# A minibinder against a DUF5655 protein, mutation by mutation

The target, a DUF5655 domain-containing protein from an unclassified Acutalibacter: MDSSNAIDENILLFFNKRPGALPIYERLLKMLTEQAGPFEVQVKATQISFFRRRMFACVSFNRVRPGIKGDFLTVTFGLGQRLSSPRLTATEPYSGRWTHHAVITGPGGIDGELLDWLVQAVEFAEGKR

The starting minibinder, 70 residues long: MSREERIEERAEEKAERFLERLRAAEDEEARAAIMTQLGLSASLDADDEEYFERDYVLVLKKLKELKEEE

The predicted pose of the binder on its target:
């Protein structure tokens, strides 16, 4: 699947709920494809999941912390270690596994820092057995 | 330890960790956010939709059991 052409009808319908978040998703898809190479996108009812061999991240309108206002996209990804950043809500659901959430409120939030974290998530997911 | 036993232990550990966070939460909005995080974490752990539903349901069951032990 070529993710650079992945804005199809199902994705547009997903963003019908929050059309102001679509530019965030468009930049994320473009920049992540450029940095990590192509990946599979699966649109579900409440999230869009990103896959290589395994799911490495997803995006959603889930409110992972109190006080989120306006247009946003929640980017969720997994690593084997905790990242320290005020941009992230991190949970260790079980020992040695860290799930991170970044609430992105505009396309400018899709930056080199976030993309580096997501590349790490790709590598982490590909190394899992 | 079998694969199924690892899944069971993992679900119990998840339930314990999320219950601790739920007890410490300041209000209903914080609790809702924690429950949302639990669902997203389960989604990331799943290889396919069948495993997600099994893991998520199992964690919720164990969370309920732990709350009833109070």
């Amino acid at each position: 699947m070529d993710s650079s052409n992945a804005i199809d009808e199902n994705i547009l319908l997903f963003f019908n709920k929050r059309p102001g978040a679509l530019p965030i998703y468009e930049r994320l898809l473009k920049m992540l494809t450029e940095q990590a190479g192509p990946f599979e996108v699966q649109v579900k009812a409440t999230q869009i999941s990103f896959f290589r061999r395994r799911m490495f991240a997803c995006v959603s309108f889930n409110r992972v912390r109190p006080g989120i206002k306006g247009d946003f996209l929640t980017v969720t990804f997994g690593l084997g270690q905790r990242l320290s950043s005020p941009r992230l809500t991190a949970t260790e659901p079980y020992s040695g596994r860290w799930t991170h959430h970044a609430v992105i409120t505009g396309p400018g939030g899709i930056d080199g820092e976030l993309l580096d974290w997501l590349v790490q998530a790709v590598e982490f997911a590909e190394g899992k057995r | 330890m079998s694969r199924e036993e690892r899944i069971e232990e993992r679900a119990e550990e998840k339930a314990e960790r999320f219950l601790e966070r739920l007890r410490a939460a300041e209000d209903e909005e914080a609790r809702a956010a924690i429950m949302t995080q639990l669902g997203l974490s389960a989604s990331l752990d799943a290889d396919d939709e069948e495993y997600f539903e099994r893991d998520y349901v199992l964690v919720l069951k164990k969370l309920k059991e732990l709350k009833e032990e109070e």

The site was a surface of target strands, including M55–C58, T76–G78 and T99–H101, with their adjoining loops. Binder helix 1 lay along target T91–S95, while helix 2 ran from the target N62–G67 loop across the strands to target R54. Nothing was tested at the bench; all structures and binding effects were computed predictions. Below, residues belong to the binder unless marked as the target's.

## Trial 1

Per the model, S41N, L44K and D47A together probably impaired recognition of the target severely. In helix 2, S41 had touched target P93, L44 had nestled against target M55, A57, T76 and F77, and D47 had formed a salt bridge with target R54. The variant could not be placed reliably. Burying a lysine while removing an ion pair may have been costly.

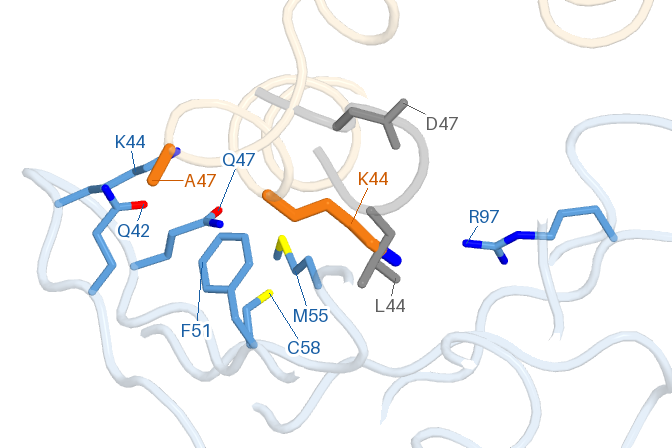
L44K and D47A overlaid on the earlier pose near target F51, M55 and R97, with old side chains gray, new ones orange and target residues blue. Throughout, dashed lines are the polar contacts of just the one model drawn; the description keeps to bonds found in a majority of the models.

## Trial 2

Variant S41D/L44Y behaved in the model as a compromised binder. D41 hydrogen-bonded to target T91 and H101, and Y44 to the backbone of target F56 and G78. However, F18 lost target T91 and P93, and R17 lost target Y94. The new bonds perhaps failed to repay the looser packing of helix 1.

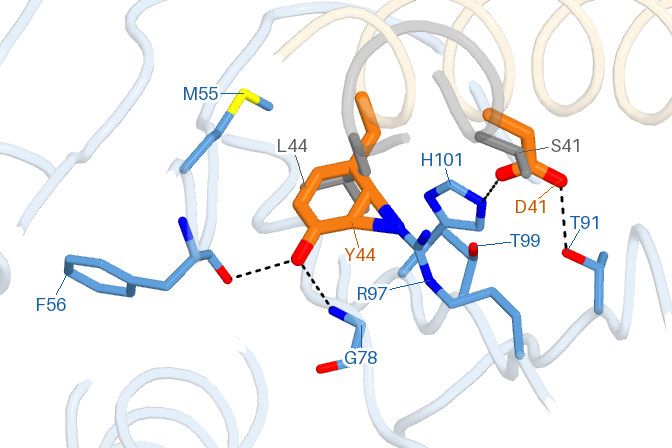
L44Y and S41D among target F56, G78, T91 and H101.

## Trial 3

By the model's reckoning, S41P/L44H was a much weaker binder than the incumbent. No dependable pose emerged. Proline could have distorted helix 2, and polar histidine may have suited the surface around target M55 and F77 less well than leucine.

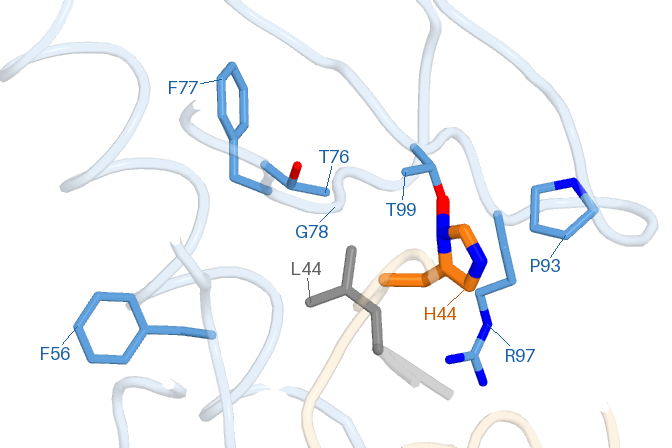
L44H beside target F56, T76, F77 and G78.

## Trial 4

The R21S/S43T variant was predicted to bind less tightly than the incumbent. Shortening residue 21 removed its hydrogen bond to target T91, and F18 and Q37 also lost contacts with that threonine. T43 rested against target Q47 and M55, replacing serine's hydrogen bond to that glutamine. A new bond from D45 to target Y94 apparently did not compensate.

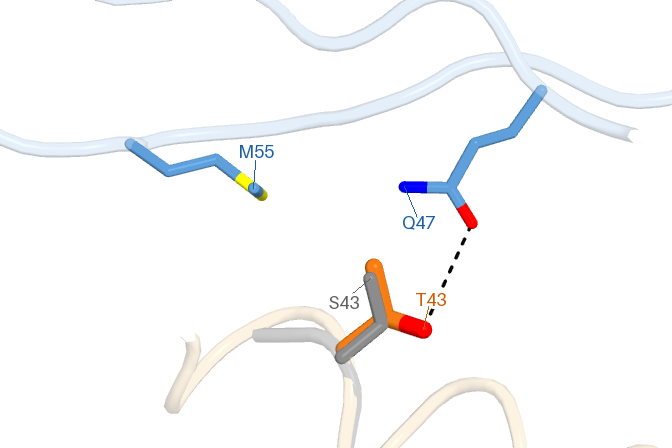
S43T beside target Q47 and M55.

## Trial 5

With R10W, R21Q and E29L, predicted affinity worsened sharply. R10 had lain against target Y94, R21 had bonded to target T91, and E29 to the backbone of target G67. Leucine's side chain cannot make that last bond, but without a trustworthy pose the cause remained uncertain.

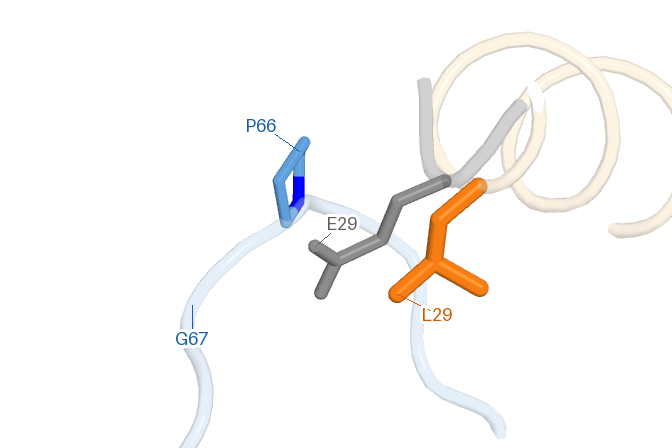
E29L overlaid on the earlier pose near target P66 and G67.

## Trial 6

Mutated by R21Y and S43A, the binder was expected to bind more strongly. Where arginine had hydrogen-bonded to target T91, Y21 packed against it and bonded to the backbone of target E92. A43 gave up serine's bond to target Q47, and Q37 its bond to target T91. Tyrosine's combination of ring and hydroxyl plausibly suited this strand's end, although neither mutation was tested alone. Both were carried forward in the new incumbent.

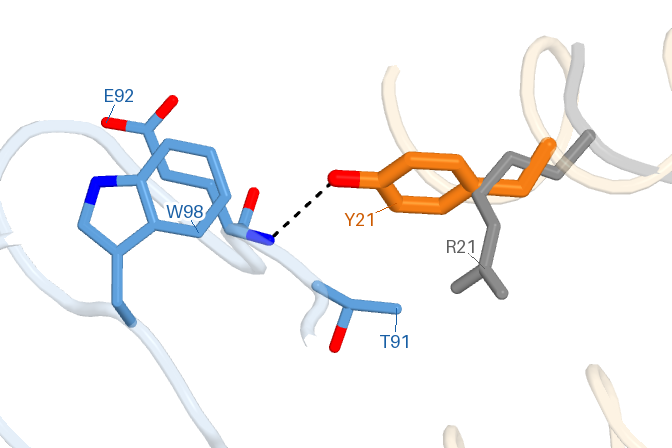
R21Y beside target T91, E92 and W98.

## Trial 7

Per the model, Q37H with D48W probably impaired recognition. H37 kept glutamine's bond to the backbone of target V64 and added one to target H101. Residue 48, previously without a steady partner, now leaned on target Y94, which exchanged a hydrogen bond with R10 for one with D55. These mostly richer contacts did not explain the decline.

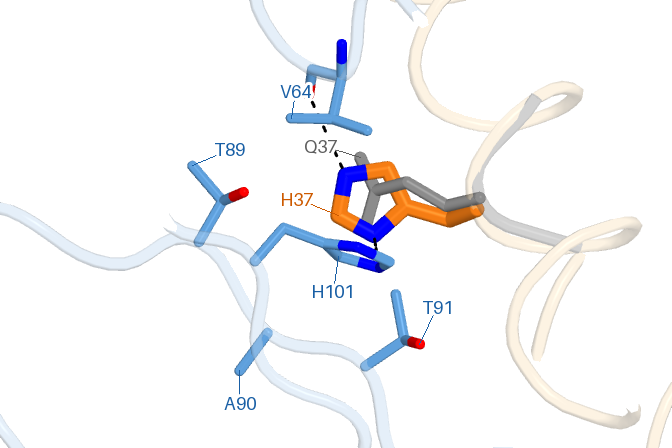
Q37H among target V64, T89, T91 and H101.

## Trial 8

Variant Y21W/D47G behaved computationally as a badly compromised binder, and its placement was uncertain. Tryptophan is bulkier than the tyrosine that had fitted against target T91 and E92, and lacks its hydroxyl. D47 had only grazed target R54, but glycine may have frayed the end of helix 2.

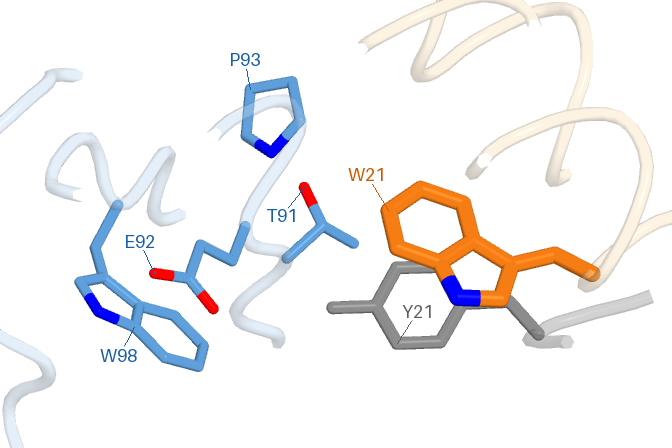
Y21W beside target T91, E92, P93 and W98.

## Trial 9

By the model's reckoning, E13L/Y21L/L44I was far weaker than the incumbent. L13 lost glutamate's hold on target Y94 and S95, L21 merely brushed target T91, and R17 and F18 left target P93. I44 kept leucine's partners and added target C58 and T99. This suggested that helix 1 had loosened without its hydrogen bonds to the target backbone, though isoleucine could also have contributed.

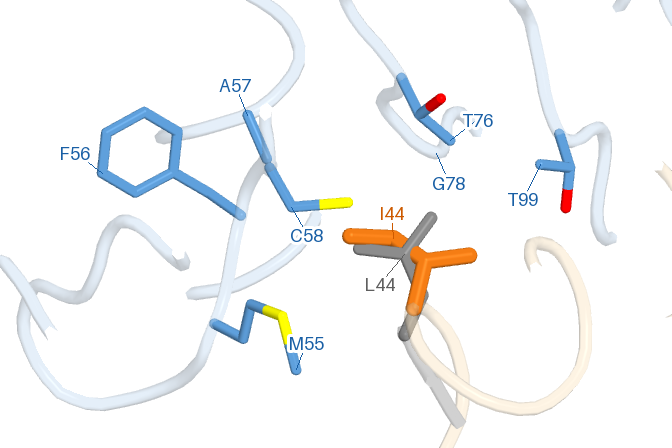
L44I among target M55, A57, C58, T76 and T99.

## Trial 10

With K14V, D45I and D48Q, predicted affinity improved. V14 kept lysine's contact with target P93 and added target Y94. I45 traded a salt bridge with target R97 for packing against target P93, Y94 and R97. Q48, unlike the unengaged aspartate, hydrogen-bonded to target R97, the backbone of target M55 and, through its own backbone, target R54.

E49 also gained a hydrogen bond to target Y94 and a salt bridge with target K128, while L44 lost target A57. Nonpolar side chains from both helices now met the target's proline and tyrosine rings, a plausible source of the gain. All three mutations entered the incumbent and shared the credit.

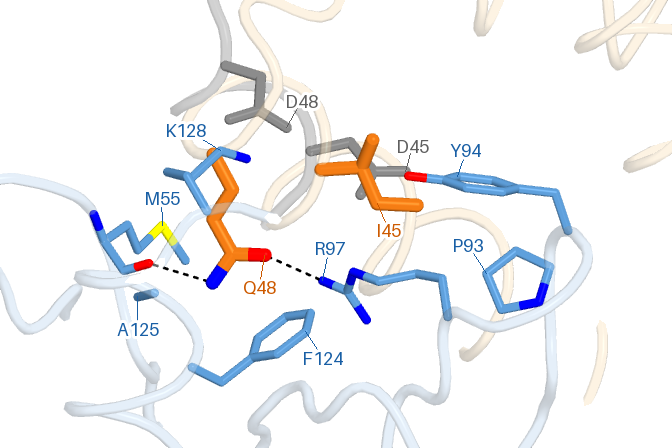
D48Q and D45I among target M55, P93, Y94 and R97.

## Trial 11

The A33L/Q37E/I45S variant was predicted to bind far less tightly, and no convincing complex emerged. Leucine may have crowded target V64 and R65, where alanine had fitted. Glutamate removed the hydrogen-bond donor of Q37 near the target V64 backbone, and serine offered little of isoleucine's surface to target P93 and Y94.

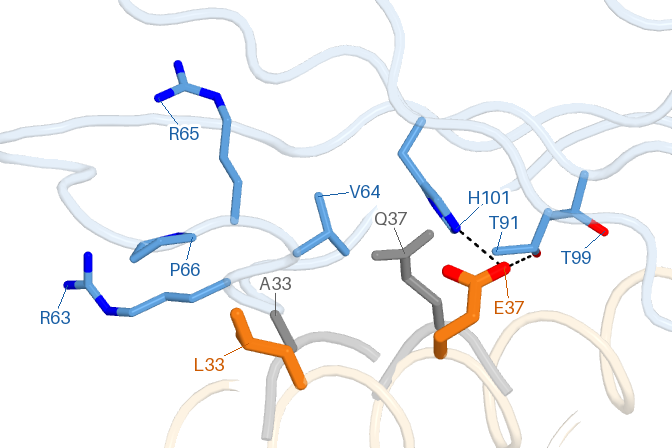
Q37E and A33L near target V64, R65, T91 and H101.

## Trial 12

Given F18Y, E29Q and S41R, the binder was expected to bind much less strongly. F18 had covered target T91 and P93, E29 had engaged target P66 and G67, and S41 had bonded to target T99. Arginine may have been too large for serine's space, but the pose was too uncertain to tell.

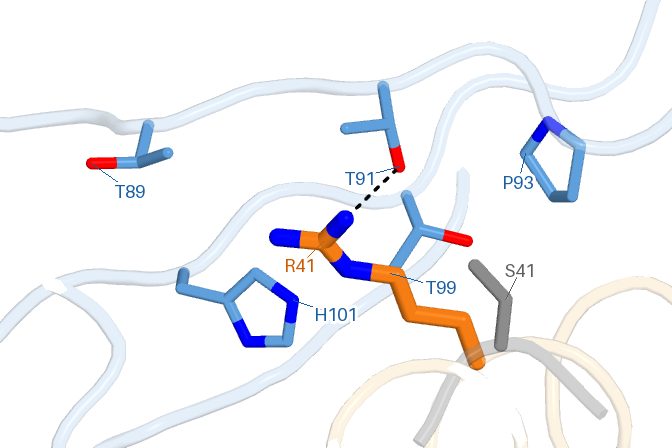
S41R among target T91, P93, T99 and H101.

## Trial 13

Per the model, L40E with Q48R probably impaired recognition greatly. Leucine had packed against target N62 and H101; glutamate instead hydrogen-bonded to the former while still touching the latter. R48 reached target F56, G78, F124 and A125 but gave up bonds to target R54 and R97, and D47 lost its bond to target M55. Partly burying a carboxylate, or bringing another positive charge near those arginines, could have outweighed the added packing.

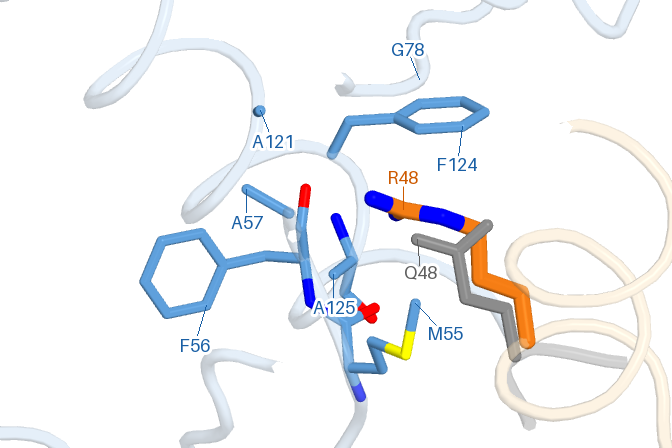
Q48R among target M55, F56, F124 and A125.

## Trial 14

Variant A33W/Q48M behaved in the model as a severely compromised binder. W33 extended alanine's contacts to target P66, while E29 lost target P66 and G67, perhaps displaced by the large ring. M48, lacking glutamine's amide, found no lasting partner. Helix 2 thus lost polar contacts at both ends.

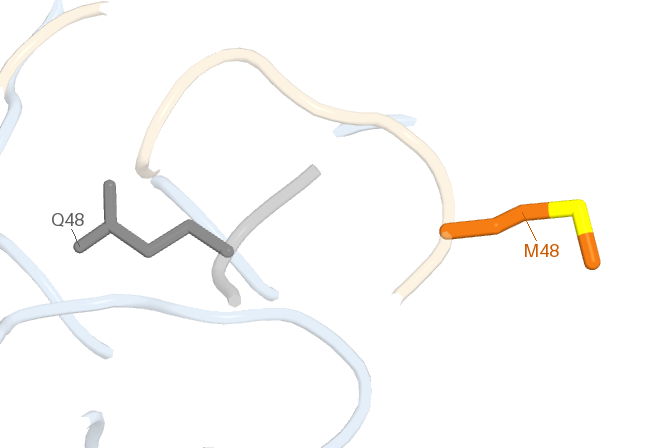
Q48M, with the old binder overlaid on the new pose and no target residue near enough to draw.

## Trial 15

By the model's reckoning, R17E/Q37S/L44Q was a far weaker binder, with no reliable placement. Reversing the charge at 17 likely turned a salt bridge with target E92 into repulsion. Serine may have been too short to reach target V64, and Q44 put a polar group where leucine had met target M55, F56 and F77.

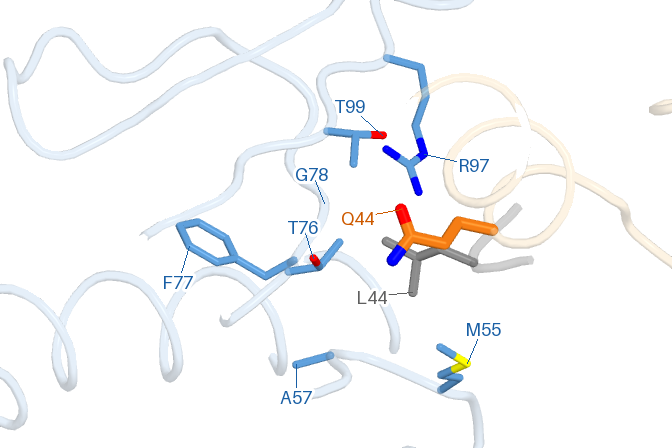
L44Q overlaid on the earlier pose near target M55, A57 and F77.

## Trial 16

With R10Q, V14L and E29D, computed affinity worsened greatly. Q10 still touched target Y94, and L14 retained valine's partners, but the shorter D29 lost the bond to target G67. E13 also lost its bond to target S95, while R17 and E49 lost contacts with target Y94. The larger leucine may have shifted that loop's fit; a new salt bridge from E49 to target R97 was apparently insufficient.

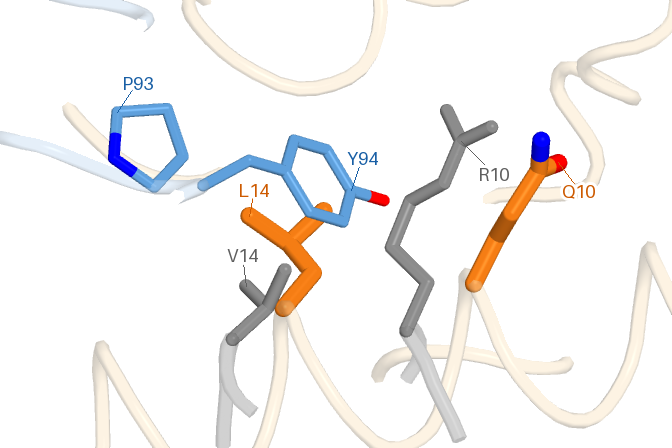
V14L and R10Q beside target P93 and Y94.

## Trial 17

The E13M/R17T variant was predicted to bind much less tightly than the incumbent. M13 stayed against target Y94 but lost the bond to the target S95 backbone. T17 scarcely reached target E92 and P93, forfeiting arginine's salt bridge and broad packing. Both reach and polar chemistry seemed to matter along this loop.

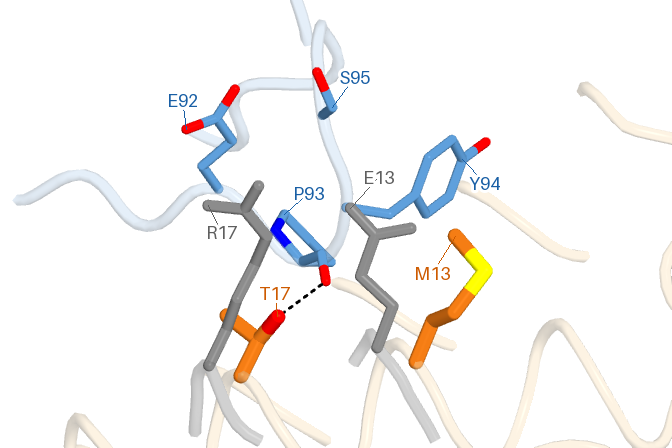
R17T and E13M beside target E92, P93, Y94 and S95.

## What this target wants

The best design came from trial 10, carried K14V, R21Y, S43A, D45I and D48Q, and was predicted to bind far better than the start, with a confidently modelled interface.

Its sequence: MSREERIEERAEEVAERFLEYLRAAEDEEARAAIMTQLGLSAALIADQEEYFERDYVLVLKKLKELKEEE

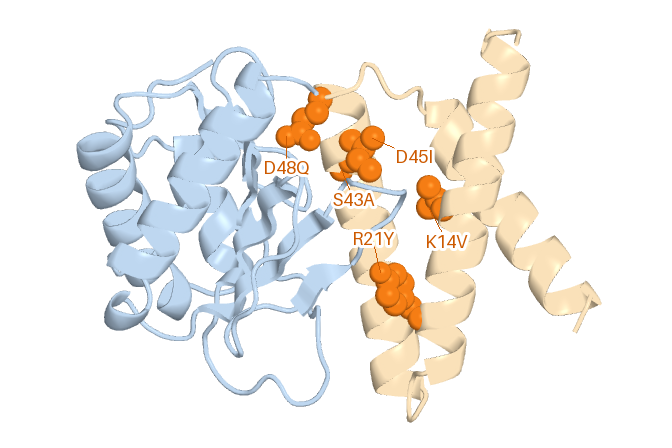
The final complex, with the target pale blue, the binder pale orange and side chains changed from the start as orange spheres.

The predictions favored surrounding target P93 and Y94 with nonpolar V14, F18 and I45, bordered by polar groups with enough reach: E13 for the target S95 backbone, R17 for the charge of target E92, and Y21 for its backbone. Along helix 2, they favored small residues at 33, 41 and 43, leucines at 40 and 44, and hydrogen bonds to the target backbone from E29, Q37, D47 and Q48.

They disfavored designs with charge at 40 or 41, polar or aromatic replacements at 44, bulk at 33, proline or glycine within helix 2, or lost bonds to the target backbone. Because mutations always came in groups, these preferences remain inferences. Added contacts often accompanied weaker predicted binding when established ones disappeared, so each new contact is best weighed against what it displaces.